# Nanobody variants against LicR_1

The target is the bacterial protein LicR_1: MLDKYFDASHFRIVEGEIDQQTLFKTLCDQLHEEGFVDAAFLDSVIEREAIVSTLLGDGIALPHALGLLAKKTVVYTVLAPQGIAWGDETAHVIFLLAISKSEYEEAMTIYDIFVTFLRETRHDAPLRMSEFYAI

The starting nanobody, numbered sequentially rather than by an antibody scheme, is: QLQLVETGGGLVKPGGSLRLSCVVSGFTLGLYNMAWVRQAPGKELEWVSSINDMDVAKYYEDSVKGRFTISTDNAKNTLYLQMSSLKPEDTAVYYCARAAGYDPSGEYSHWGQGTQVTVSS

All structures and binding effects here are computed by a model, not measured.

## CDR1 and the neighboring loops

Round 1 tries T28I+G30R. Predicted binding far surpasses that of the starting design. In CDR1, I28 gives up threonine's side-chain hydrogen bond to target D112 but keeps the backbone one, and it packs against target D112 and V115 as well as L56. Where G30 had no lasting contact, R30 lies against target T54 and L56 and hydrogen-bonds to the backbone of target S53 and L55. These gains may outweigh repulsion from nearby target R48, though neither swap can be credited alone. Both are carried forward.

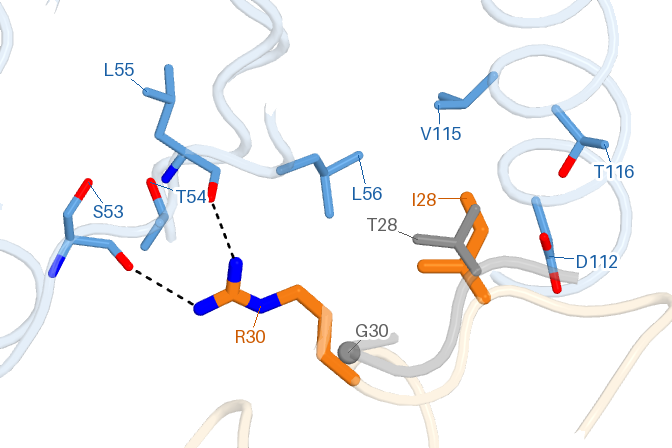
T28I+G30R, with old side chains in gray, new ones in orange, and target residues including S53, L56, D112 and V115 in blue. These views use one predicted model apiece and draw its polar contacts as dashes; the discussion ignores those that don't recur across predictions.

Round 2 brings F27K+G101V, which is predicted to strongly disfavor complex formation relative to the best design so far. F27 in CDR1 only grazes target D112, and G101 in CDR3 only grazes target Y104 and E105. The variant cannot be placed reliably, and such faint contacts do not explain the loss.

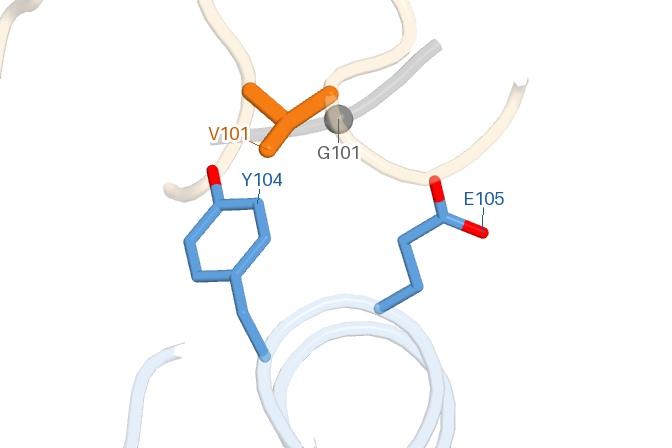
G101V laid onto the earlier pose, beside target Y104 and E105.

Round 3 tests I28Q+D55L. In the model, this variant seems to bind far less strongly than the best design so far, and its position is uncertain. Glutamine puts a polar group where I28 meets hydrophobic target L56 and V115, while leucine cannot make the hydrogen bond from D55 in CDR2 to the backbone of target G67. Either could be responsible.

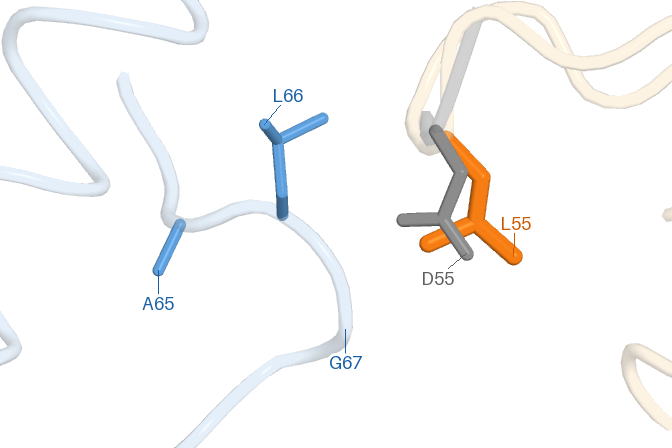
D55L laid onto the earlier pose, beside target A65, L66 and G67.

In round 4, D53N+Y102R appears to compromise predicted binding severely. D53 in CDR2 hydrogen-bonds through its backbone to target R48, and Y102 in CDR3 rests on target G67, L68, K101 and Y104. No dependable pose emerges. Arginine may be a poor substitute for a ring beside that lysine, but the two swaps cannot be separated.

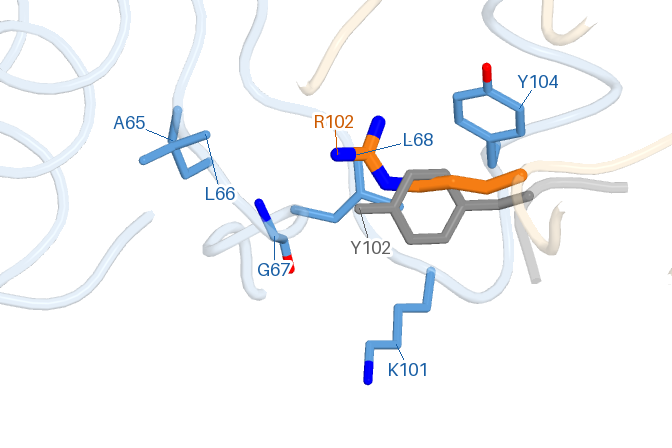
Y102R with target G67, L68, K101 and Y104.

## Around target M108, D112 and R48

Round 5 introduces Y32F+N33I in CDR1. One would expect this variant to bind more tightly than the best design so far. Without the hydroxyl, F32 packs against target D112 instead of hydrogen-bonding to it, and it stays on target M108. Binder position 33 just brushes target Y104 before and after. The hydrogen bond therefore seems dispensable, although either swap could supply the gain. Both are kept.

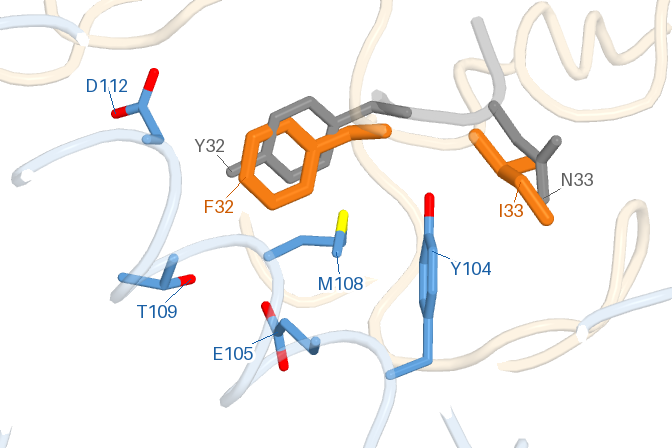
Y32F+N33I with target Y104, M108 and D112.

Round 6 makes the swap D53F, which seems to hurt modelled binding badly. D53 reaches target R48 through its backbone, which phenylalanine could in principle also do. The bulky ring may not fit this part of CDR2, but there is no trustworthy pose to confirm that.

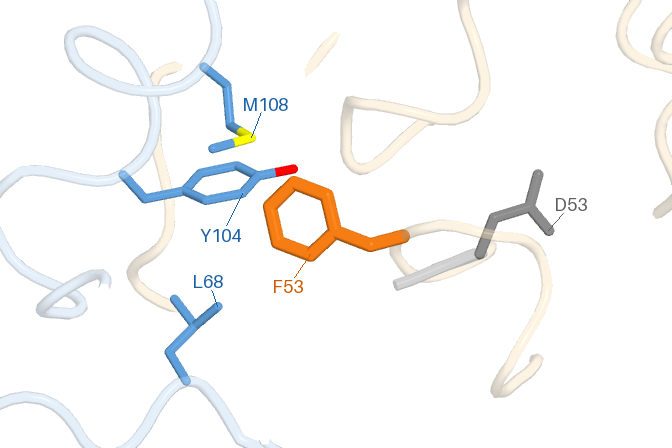
D53F laid onto the earlier pose, near target L68, Y104 and M108.

Round 7 tries F27S+G101L. Predicted binding trails far behind that of the best design so far, with no settled pose. As in round 2, the original residues hardly touch the target. F27 may support the shape of CDR1, or CDR3 may need glycine's small size and flexibility.

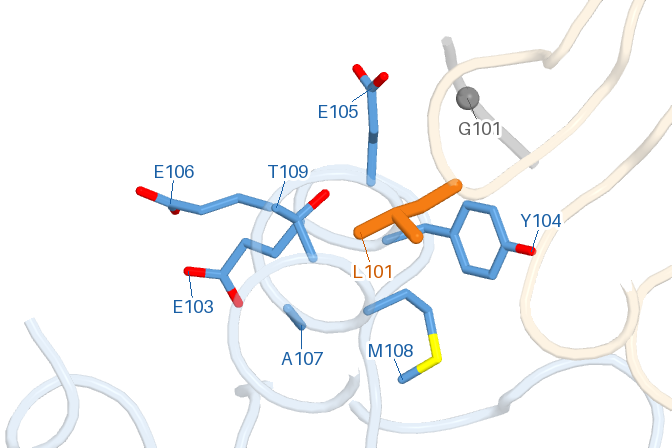
G101L laid onto the earlier pose, beside target residues E103 to T109.

Round 8 pairs F27L+M54R, which the model suggests greatly disfavors complex formation. M54 in CDR2 packs against target H64 and makes backbone hydrogen bonds to target R48 and H64. The variant has no reliable placement. A positive charge near target R48 is a plausible problem, but so is losing F27 again.

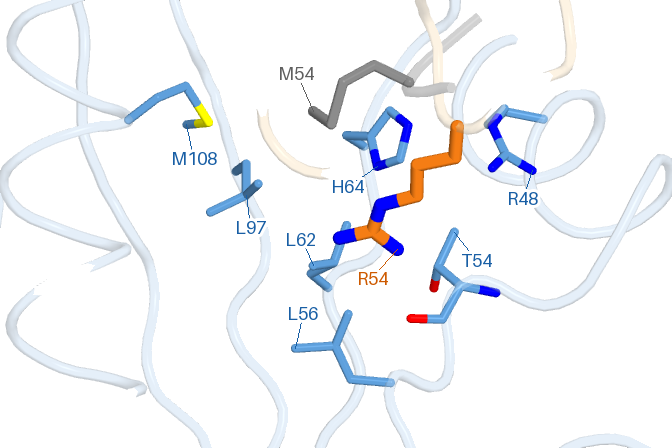
M54R laid onto the earlier pose, among target R48, L62, H64 and M108.

Round 9 tests F32K. It seems from the prediction that this variant binds less strongly than the best design so far. K32 still touches target M108 and forms a salt bridge with target D112, while binder R30 gains contact with target T54. A salt bridge is not automatically a gain: partly burying charged groups strips away their water, and a flat ring probably packs better here.

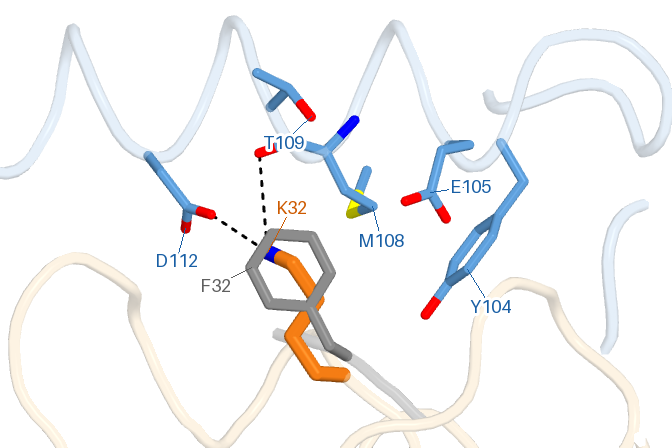
F32K with target M108, T109 and D112.

In round 10, D53Q appears to boost predicted binding over the best design so far. Q53 loses the backbone hydrogen bond to target R48 and now only skims it, and binder Y102 loses contact with target K101. These contacts do not explain the improvement. A neutral, flexible polar side chain may suit the spot better than aspartate or phenylalanine. D53Q is carried forward.

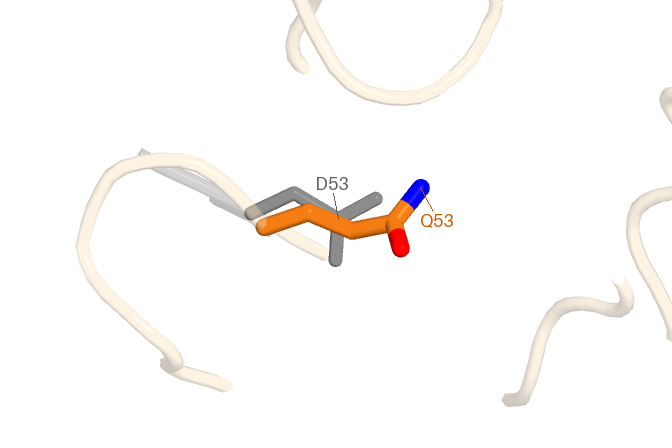
D53Q, with no target residue close enough to be drawn.

Round 11 introduces L31F+F32L in CDR1. One would expect weaker binding than with the best design so far. F31 retains leucine's contacts with target Y111 and D112, adds target L62 and M108, and makes a backbone hydrogen bond to target Y104. Binder F27 also settles against target M108, T109 and D112. L32, however, loses the ring's hold on target M108 and D112. That loss may outweigh the additions, though F31 could itself be unfavorable.

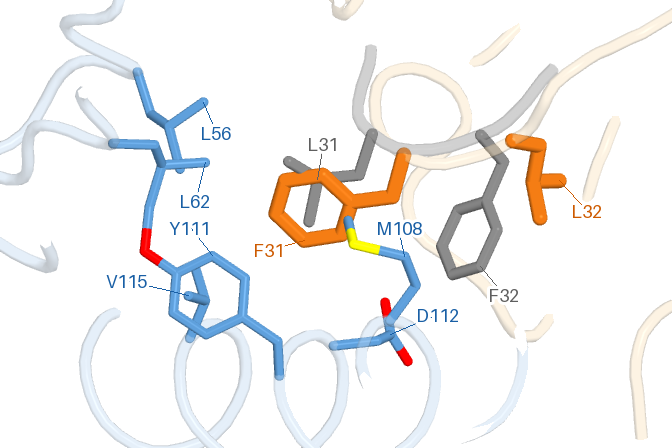
L31F+F32L with target L62, M108, Y111 and D112.

## Along the target from R48 to L68

Round 12 makes the CDR2 swaps D55E+A57K, which seem to hurt computed binding greatly. E55 loses aspartate's hydrogen bond to the backbone of target G67, and the binder shifts. Neither alanine nor lysine at binder position 57 makes a stable contact. Since glutamate keeps the charge, aspartate's shorter reach may be what matters.

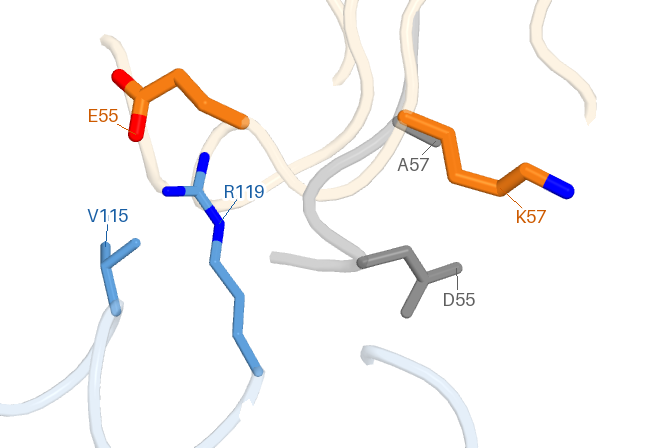
D55E+A57K, with the old binder laid onto the new pose near target V115 and R119.

Round 13 tries V56Q in CDR2. Predicted binding falls far short of that of the best design so far. Binder V56 packs against target R48 and I51, and with glutamine the model finds no convincing arrangement. A compact hydrophobic side chain probably suits the isoleucine and the arginine's hydrocarbon stem better than a longer, polar one.

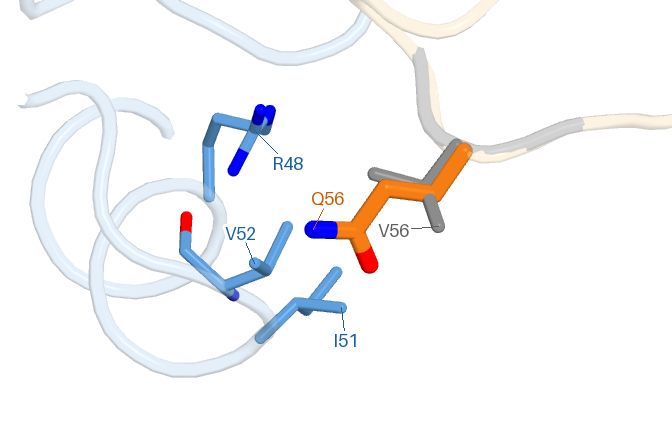
V56Q laid onto the earlier pose, beside target R48, I51 and V52.

Round 14 brings R30L+Y102S, which likely disfavors complex formation in the model. L30 lies against target T54 and L56 and removes the like charge near target R48, but it forfeits the hydrogen bonds to target S53 and L55. S102 keeps target Y104 but loses G67 and L68. The pose shifts, adding contacts from binder I28, L31 and Q53 to target L56, L62 and R48, respectively. These apparently do not offset the losses, which could stem from either swap.

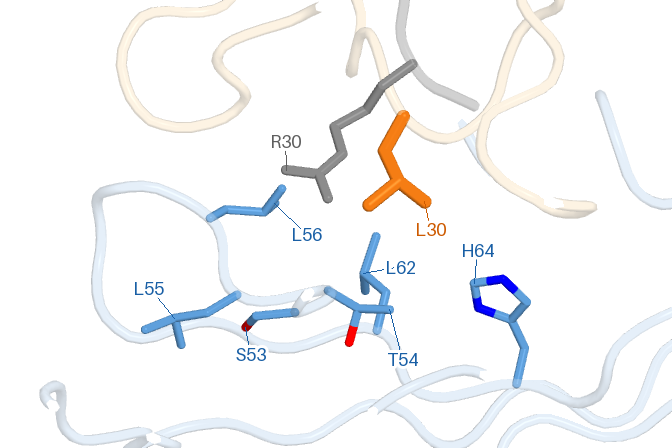
R30L with target S53, T54, L55 and L56.

Round 15 tests L29V+A57K. This variant is predicted to bind about as strongly as the best design so far, and it is not kept. Neither position 29 in CDR1 nor 57 in CDR2 engages the target steadily, before or after. The tolerance of A57K here points toward D55E as the trouble in round 12.

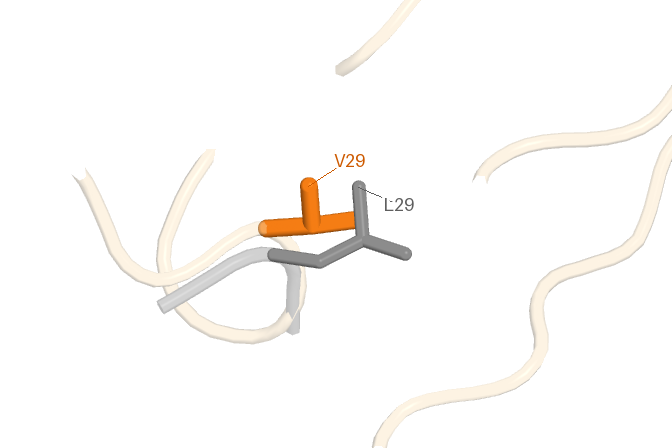
L29V, with no target residue close enough to be drawn.

In round 16, Y102L appears to compromise predicted binding sharply. Leucine keeps contact with target L68 and Y104 and gains target K101, but it loses target G67. Hydrophobicity alone thus seems insufficient at this CDR3 position, where tyrosine's broad ring or its hydroxyl may matter.

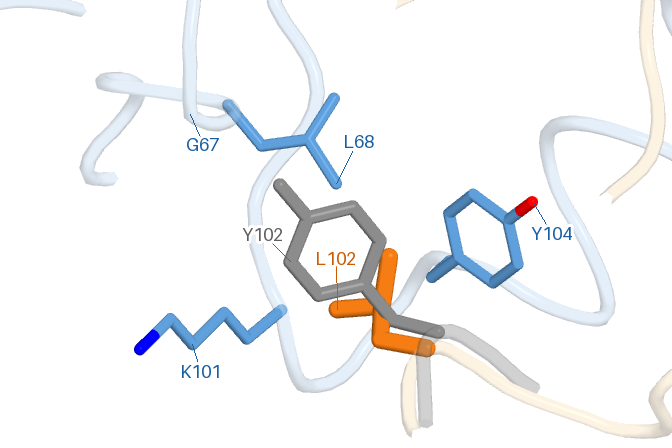
Y102L with target G67, L68, K101 and Y104.

## The interface as a whole

The best design overall carries T28I+G30R+Y32F+N33I+D53Q. It is predicted to bind far better than the start, with moderate confidence in the modelled interface.

Its sequence is: QLQLVETGGGLVKPGGSLRLSCVVSGFILRLFIMAWVRQAPGKELEWVSSINQMDVAKYYEDSVKGRFTISTDNAKNTLYLQMSSLKPEDTAVYYCARAAGYDPSGEYSHWGQGTQVTVSS

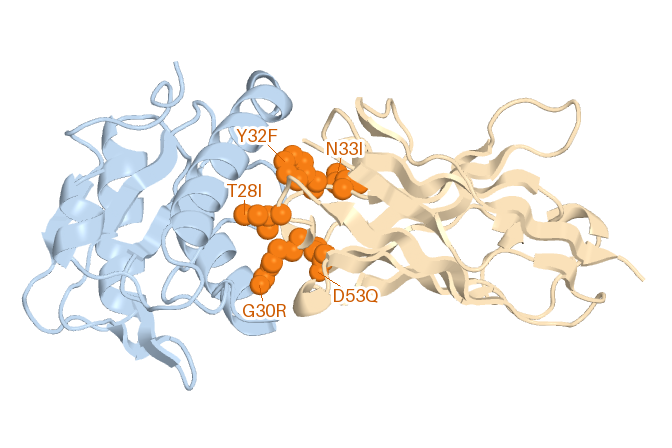
The whole final complex, with the target pale blue, the binder pale orange and side chains that differ from the start as orange spheres.

In CDR1, the predictions favor hydrophobic side chains along the target helix from M108 to V115: isoleucine at 28, leucine at 31 and an aromatic ring at 32. They also favor arginine at 30, which donates hydrogen bonds to the backbone of target S53 and L55. Support for I28, R30, L31 and I33 comes only from paired swaps.

In CDR2, they favor M54 against target H64, the short D55 reaching target G67, and the compact V56 against target R48 and I51. Glutamine is preferred at 53 despite making little contact. In CDR3, they favor Y102 spanning target G67, L68 and Y104.

The predictions argue against lysine at binder position 32, phenylalanine at 53, glutamine at 56, leucine at 102 and probably glutamate at 55. Binder F27 and G101 are safest left alone, since every pair that changes them fares much worse even though they scarcely touch the target.